# A minibinder against a Bacteroides DUF4248 domain-containing protein

Target sequence: MKEVNFDWLLQGCHPLSEVAQAYFPCMHNSSAVRSFRKHVKEIVDLYAGLLEVGYTDQITILTPLQIAVLIRHLGLPNQARREMEQ

Starting binder: SPKEEEAKRIMELGGINVGRGASILIKLYQERYPRGSPGAPEAWSKLIRYIARNYPERARYIVRYIRRIRGEADDLSSEAIDAYIRAILQQ

Co-folded model of the target and the binder:
């Protein structure tokens, strides 16, 4: 089985839609974004950490610090998908 | 309550489920113990103690969020939250 490389998450700012598609693959970017914002708010320690570093429900670009918080709490996207299926 | 026990069971799964279960508990406590209701300070203190005792590595984040949404703290620094947790664990 081929693992998708997500190391690009560790470098720079990224559109939220791009990060959302990595964590919540959907046919449309808007669906991935909606799923991302919903799941983030449902994982309270992750949400609290993101709020501390400037995340709001209105931002559309994630900073490297915000992505670091995301990875610390969820891991990389392949790991996060497996855990959320539980 | 059955819903409270179910949320605690979710937290026991670990990983991201600690935050997921905690989110459910916080919503339940907001509904049952709104600000100014009888027993609210004691109920929220009991919830915070449970989280701090059973999930010490997550407690700072979860407790900071609780204090933020309740509007009861001016200082949400890590030092202030750690001091609050220490005090509440001594109760």
């Amino acid at each position: 089985m081929k693992e998708v490389n997500f190391d690009w998450l560790l470098q720079g700012c990224h559109p939220l839609s791009e990060v959302a598609q990595a964590y919540f693959p959907c046919m449309h970017n808007s669906s991935a974004v909606r799923s991302f914002r919903k799941h983030v708010k449902e994982i309270v320690d992750l949400y609290a950490g993101l709020l501390e570093v400037g995340y709001t429900d209105q931002i559309t670009i994630l900073t490297p610090l915000q992505i670091a918080v995301l990875i610390r709490h969820l891991g990389l996207p392949n790991q996060a998908r497996r855990e959320m299926e539980q | 309550s059955p819903k409270e026990e179910e949320a605690k069971r979710i937290m026991e799964l670990g990983g991201i489920n600690v935050g997921r279960g905690a989110s459910i508990l916080i919503k339940l406590y907001q509904e049952r113990y709104p600000r100014g209701s009888p027993g609210a300070p004691e109920a929220w203190s009991k919830l915070i103690r449970y989280i701090a005792r059973n999930y010490p590595e997550r407690a700072r984040y979860i407790v900071r969020y609780i204090r933020r949404i309740r509007g009861e703290a001016d200082d949400l620094s890590s030092e202030a939250i750690d001091a609050y947790i220490r005090a509440i664990l001594q109760q």

Every structure and binding outcome described here was computed, not measured.

## The rim and the hydrophobic contacts

Step 1 made G15→L + R68→A in the binder. G15, in a loop, grazed target E83, and R68, on helix 4, grazed target L51. Predicted binding was far weaker, and the starting design remained the parent sequence. The variant had no reliable placement. The loop may have needed glycine's flexibility, but either substitution could have been responsible.

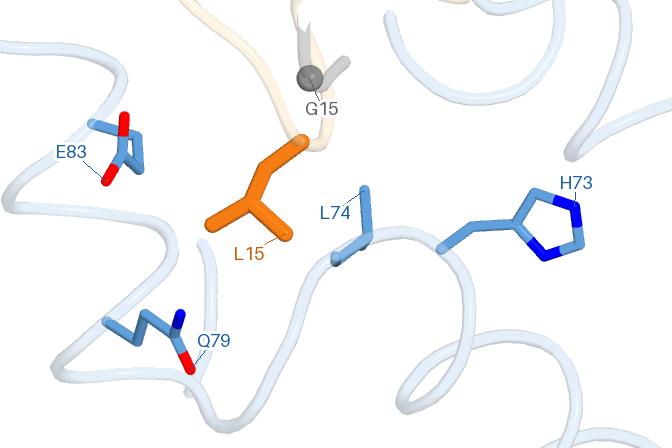
G15→L, with the old residue in gray, the new one in orange and target H73, L74, Q79 and E83 in blue. Throughout, dashed lines are the polar contacts of just the one model drawn; some don't hold up in repeat predictions, and the text doesn't count them.

Step 2 tried N17→L + Y65→L. N17, on helix 2, had no lasting target contact, while Y65, on helix 4, lay against target V44 and Y47. The pair came out far behind in the prediction, with no dependable binding geometry. Leucine perhaps covered this hydrophobic patch less well than an aromatic ring.

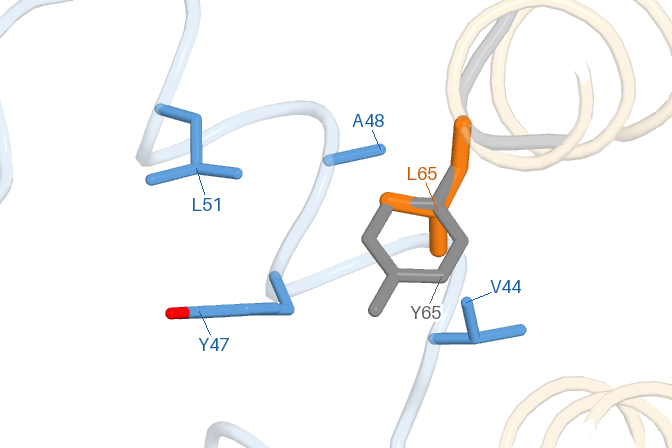
Y65→L laid onto the parent's pose, with target V44, Y47, A48 and L51.

Step 3 made I16→Y + R64→K. On helix 2, I16 nestled among target I43, L74, E83 and M84, with a backbone hydrogen bond to E83; on helix 4, R64 formed a salt bridge with target E52. The calculation strongly disfavored the variant and left its position uncertain. Since lysine kept the charge, tyrosine's bulk seemed the likelier problem.

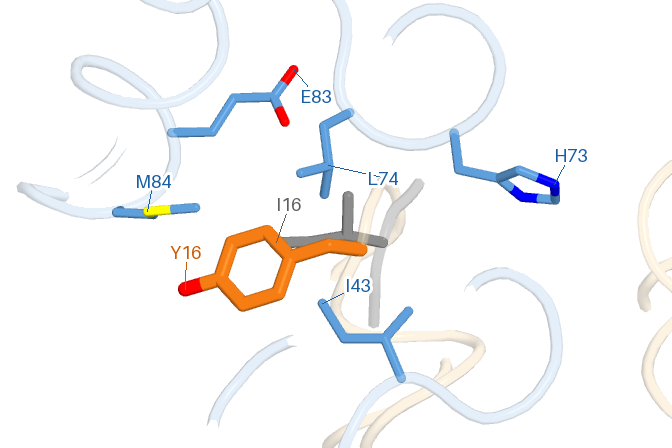
I16→Y with target I43, H73, L74, E83 and M84.

Step 4 introduced P2→S + I10→L in helix 1, where neither residue steadily touched the target. Predicted binding was stronger, and this became the parent sequence. Neither new residue engaged the target, so contacts did not explain the gain.

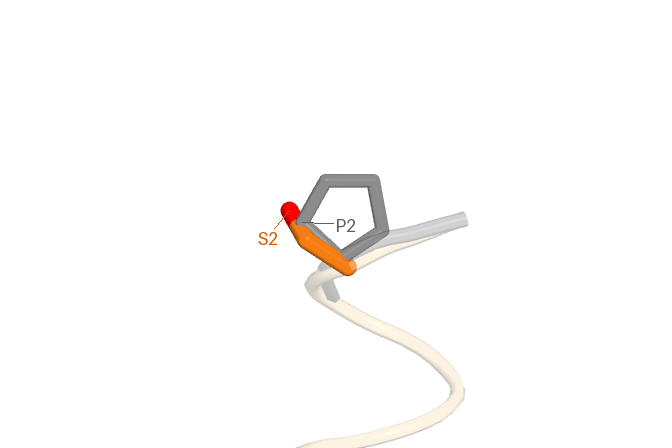
P2→S, with no target residue near enough to draw.

## Around target V44 and E52

Step 5 tested G19→V + I26→Q on helix 2. G19 shared a backbone-to-backbone hydrogen bond with target V44, and I26 leaned on that same valine. The variant fell far behind in the prediction and could not be placed reliably. A side chain at 19 may have held the backbones apart, while glutamine put a polar group at a hydrophobic contact.

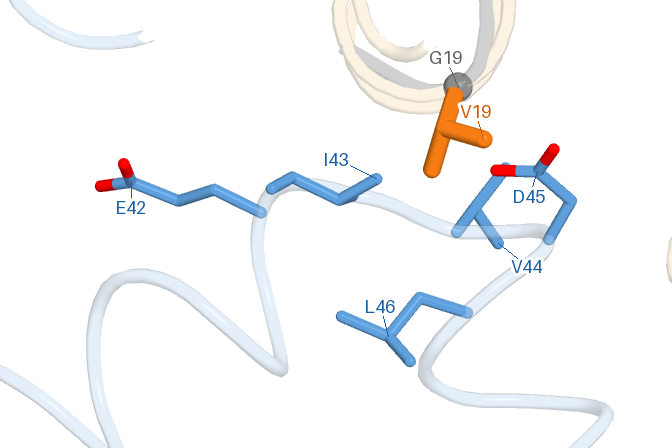
G19→V laid onto the parent's pose, with target E42 through L46.

Step 6 combined R64→A + S78→D. R64 paired with target E52, whereas S78, on helix 5, had no steady partner. Predicted binding was about the same, and the parent sequence was kept. A64 made no lasting contact, D78 sat near the like-charged E52, and binder R20 lost its contact with target I43. The salt bridge from position 64 thus appeared dispensable.

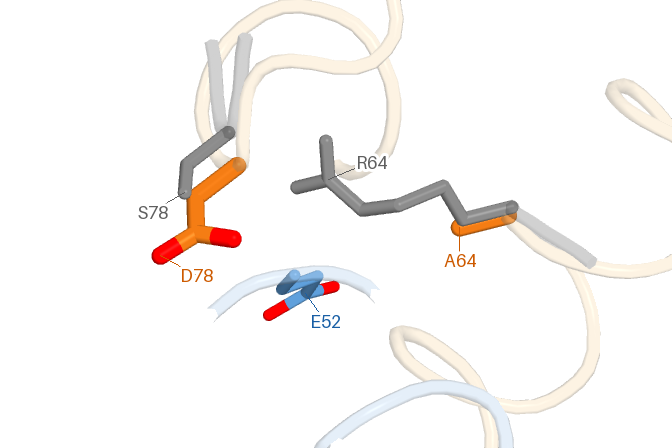
R64→A + S78→D with target E52.

Step 7 made I26→M + Y61→R. I26 touched target V44; Y61, on helix 4, lay across target D45, G49, R72 and H73 and hydrogen-bonded to R72. Predicted binding was much weaker, and no clear binding mode emerged. Arginine may have been repelled by target R72, although methionine could also have fitted poorly.

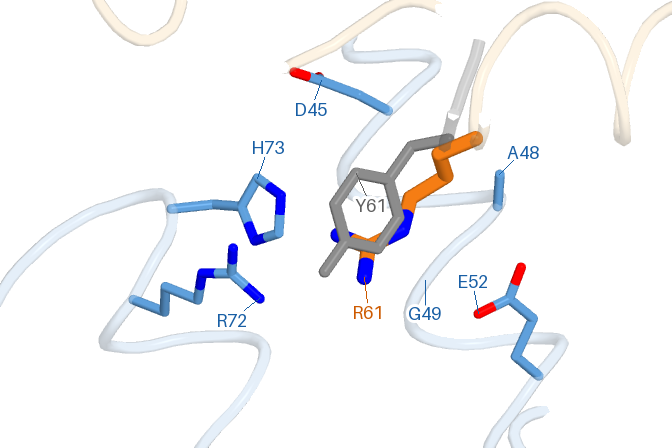
Y61→R with target D45, A48, G49, E52, R72 and H73.

Step 8 tried E12→R + I26→V. E12, on helix 1, had no stable target contact, and I26 rested on target V44. The calculation disfavored the pair. Neither new residue held a contact, and binder Y61 lost its hydrogen bond to target R72. Valine, one carbon smaller, was probably too short to reach V44.

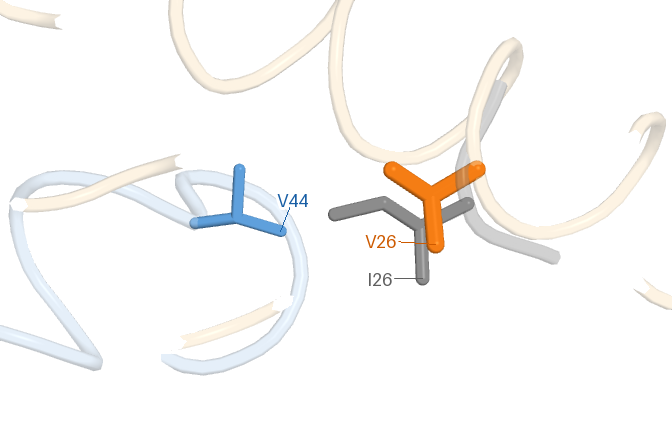
I26→V with target V44.

Step 9 introduced S23→W + Y61→H. S23, on helix 2, touched target E42, and Y61 spanned target D45, G49, R72 and H73. This variant came out behind in the prediction. W23 reached V44 as well as E42, but H61 retained only D45. The smaller ring plausibly gave up more than tryptophan added.

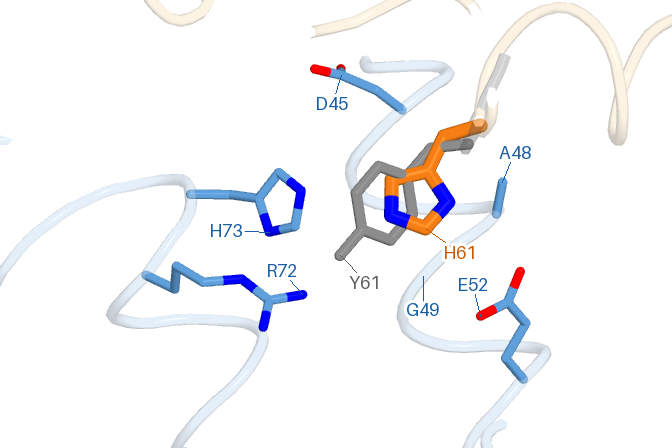
Y61→H with target D45, A48, G49, E52, R72 and H73.

## The start of helix 2 and its neighbors

Step 10 made R20→L + Y65→L. R20, on helix 2, rested against target I43, and Y65 against target V44 and Y47. Predicted binding was far weaker, with no trustworthy pose. Sharing Y65→L with step 2, this result pointed toward a need for the tyrosine, though neither step isolated it.

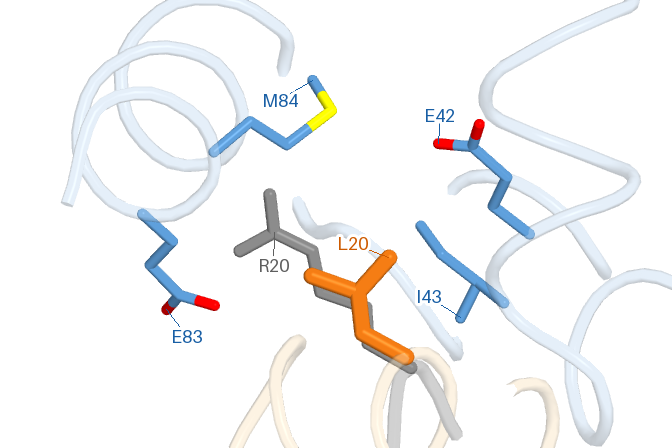
R20→L laid onto the parent's pose, with target E42, I43, E83 and M84.

Step 11 tested G19→Q + I26→E, at the residues that met target V44 through the backbone and a side chain, respectively. The pair was heavily disfavored by the calculation, and its placement was unresolved. Crowding at 19 and a charge beside hydrophobic V44 were both plausible causes.

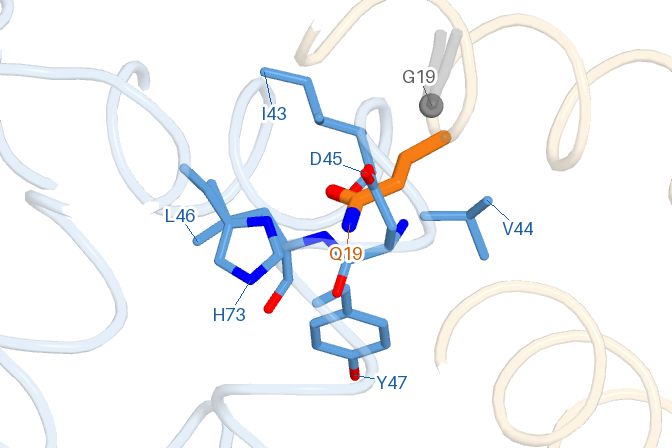
G19→Q laid onto the parent's pose, with target I43 through Y47 and H73.

Step 12 combined I16→L + A22→V on helix 2. In the parent sequence, I16 contacted target L74, E83 and M84, while A22 only brushed target V44. The variant came out far behind in the prediction, without a convincing docked arrangement. Both substitutions preserved hydrophobicity, which suggested that shape mattered: the branching at 16, the size at 22, or both.

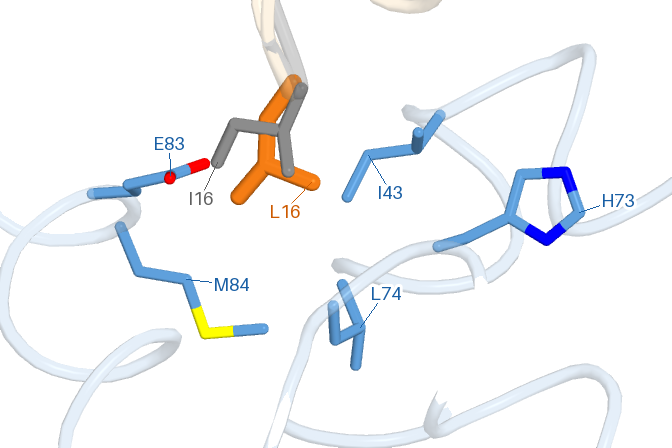
I16→L with target I43, H73, L74, E83 and M84.

## The charged edges at target E52 and E42

Step 13 made R64→A + D82→Q. R64 was salt-bridged to target E52, and D82, on helix 5, had no persistent contact. The calculation favored the variant, which became the parent sequence. Neither new residue steadily touched the target, but binder R60, one helical turn from 64, took over the bridge to E52. Since R64→A brought no net gain in step 6, its accompanying substitution probably mattered.

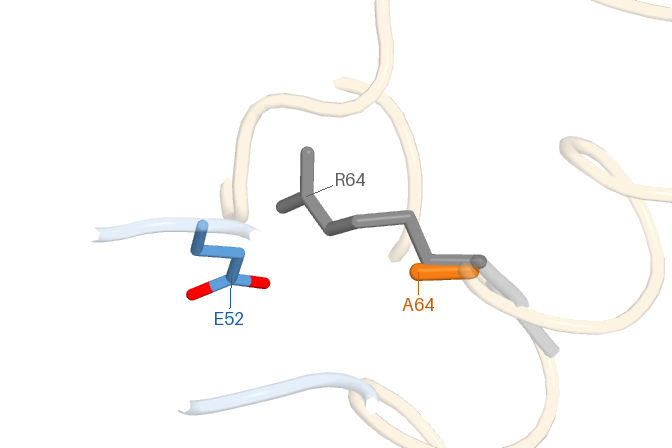
R64→A with target E52.

Step 14 introduced K46→E + S78→D, on helices 3 and 5, where neither residue had a regular target partner. The pair came out ahead in the prediction and was carried into the parent sequence. The new residues made no steady contacts either. However, binder Y61 traded its hydrogen bond to target R72 and its contact with H73 for contacts with A48 and E52, and binder Y65 also reached A48. Helix 4 may have settled differently, an indirect effect that could not be assigned to either substitution.

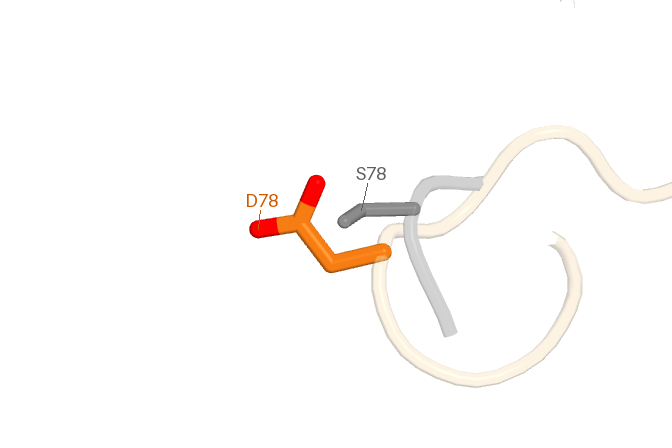
S78→D, with no target residue near enough to draw.

Step 15 tried S23→K + R60→E. S23 touched target E42, and R60 held the salt bridge to target E52. Predicted binding was weaker. K23 contacted target E42 and V44 and hydrogen-bonded to the backbone of K41, but E60 found no partner. Binder Y61 returned to target R72 and H73, the contacts gained in step 14 disappeared, and binder D78 lay near E52. Reversing the charge beside that glutamate likely outweighed anything lysine offered.

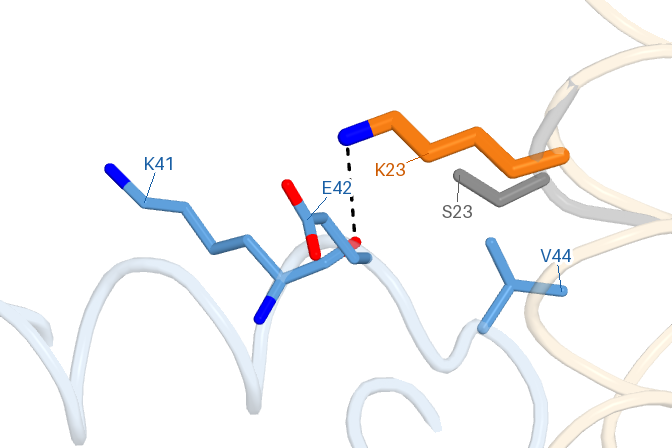
S23→K with target K41, E42 and V44.

## The backbone contact at target V44

Step 16 made G19→I + Y61→I. G19 hydrogen-bonded to the backbone of target V44, and Y61 covered target D45, A48, G49 and E52. The calculation strongly disfavored the variant and gave no reliable complex. Isoleucine may have been too bulky at 19 and a poor replacement for the flat ring at 61.

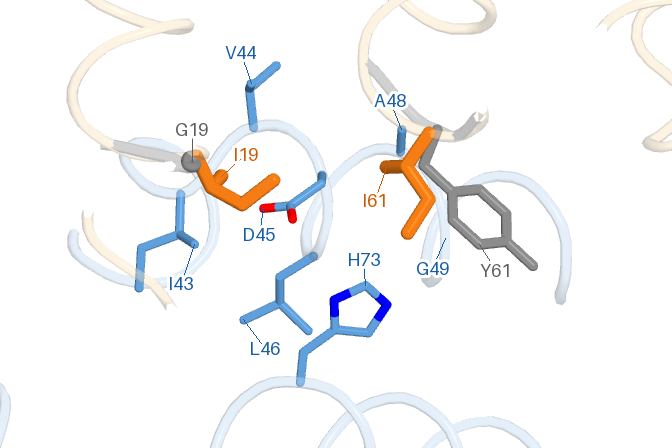
G19→I + Y61→I laid onto the parent's pose, with target I43 through L46, A48, G49 and H73.

Step 17 tested G19→N + L76→D. G19 made its backbone bond to target V44, while L76, in a loop, skimmed target E52. Predicted binding was far weaker, and the binder's position was uncertain. As in every variant replacing G19, the added side chain may have blocked close approach; aspartate could also have been repelled by E52.

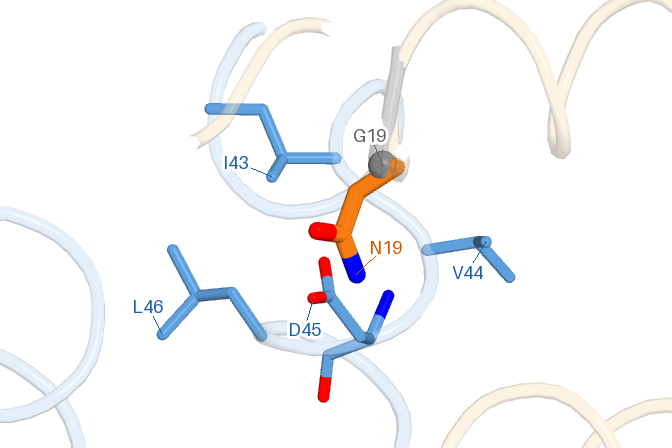
G19→N laid onto the parent's pose, with target I43, V44, D45 and L46.

## The whole interface

The best design came from step 14 and carried P2→S + I10→L + K46→E + R64→A + S78→D + D82→Q. Its predicted binding was far stronger than that of the start, with a confidently modelled interface, although none of the new residues steadily touched the target.

Final binder: SSKEEEAKRLMELGGINVGRGASILIKLYQERYPRGSPGAPEAWSELIRYIARNYPERARYIVAYIRRIRGEADDLSDEAIQAYIRAILQQ

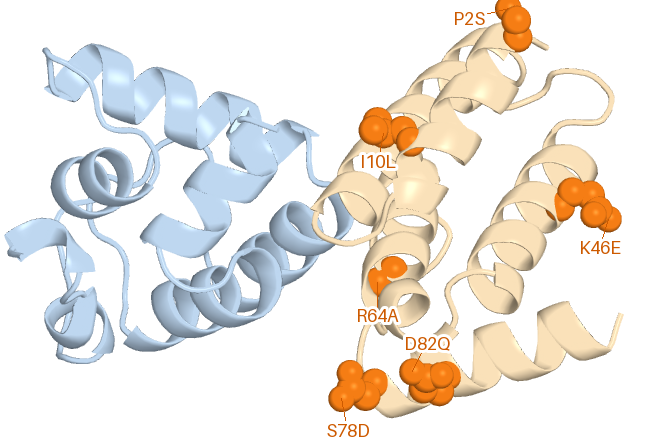
The final complex, with the target in pale blue, the binder in pale orange and side chains that differ from the start as orange spheres.

The predictions favored a binder that met target V44 and its surroundings with helices 2 and 4. On helix 2, this meant glycine at 19 for the backbone hydrogen bond, isoleucine at 16 against target I43, E83 and M84, and isoleucine at 26 reaching V44, with serine retained at 23 beside target E42.

On helix 4, they favored tyrosines at 61 and 65, spread over the target helix from V44 to E52, and a positive partner for E52, supplied by binder R60. Binder R68 rested on target L51. Binder R58 bridged to target D45 and binder I62 touched V44 and D45, though neither position was varied.

The calculation disfavored variants that added a side chain at 19, replaced either tyrosine, reshaped 16 or 26, or made 60 acidic. Because substitutions always came in pairs, these preferences remained inferences. The predicted gains came from preserving the central contacts and changing residues at the rim or beyond it.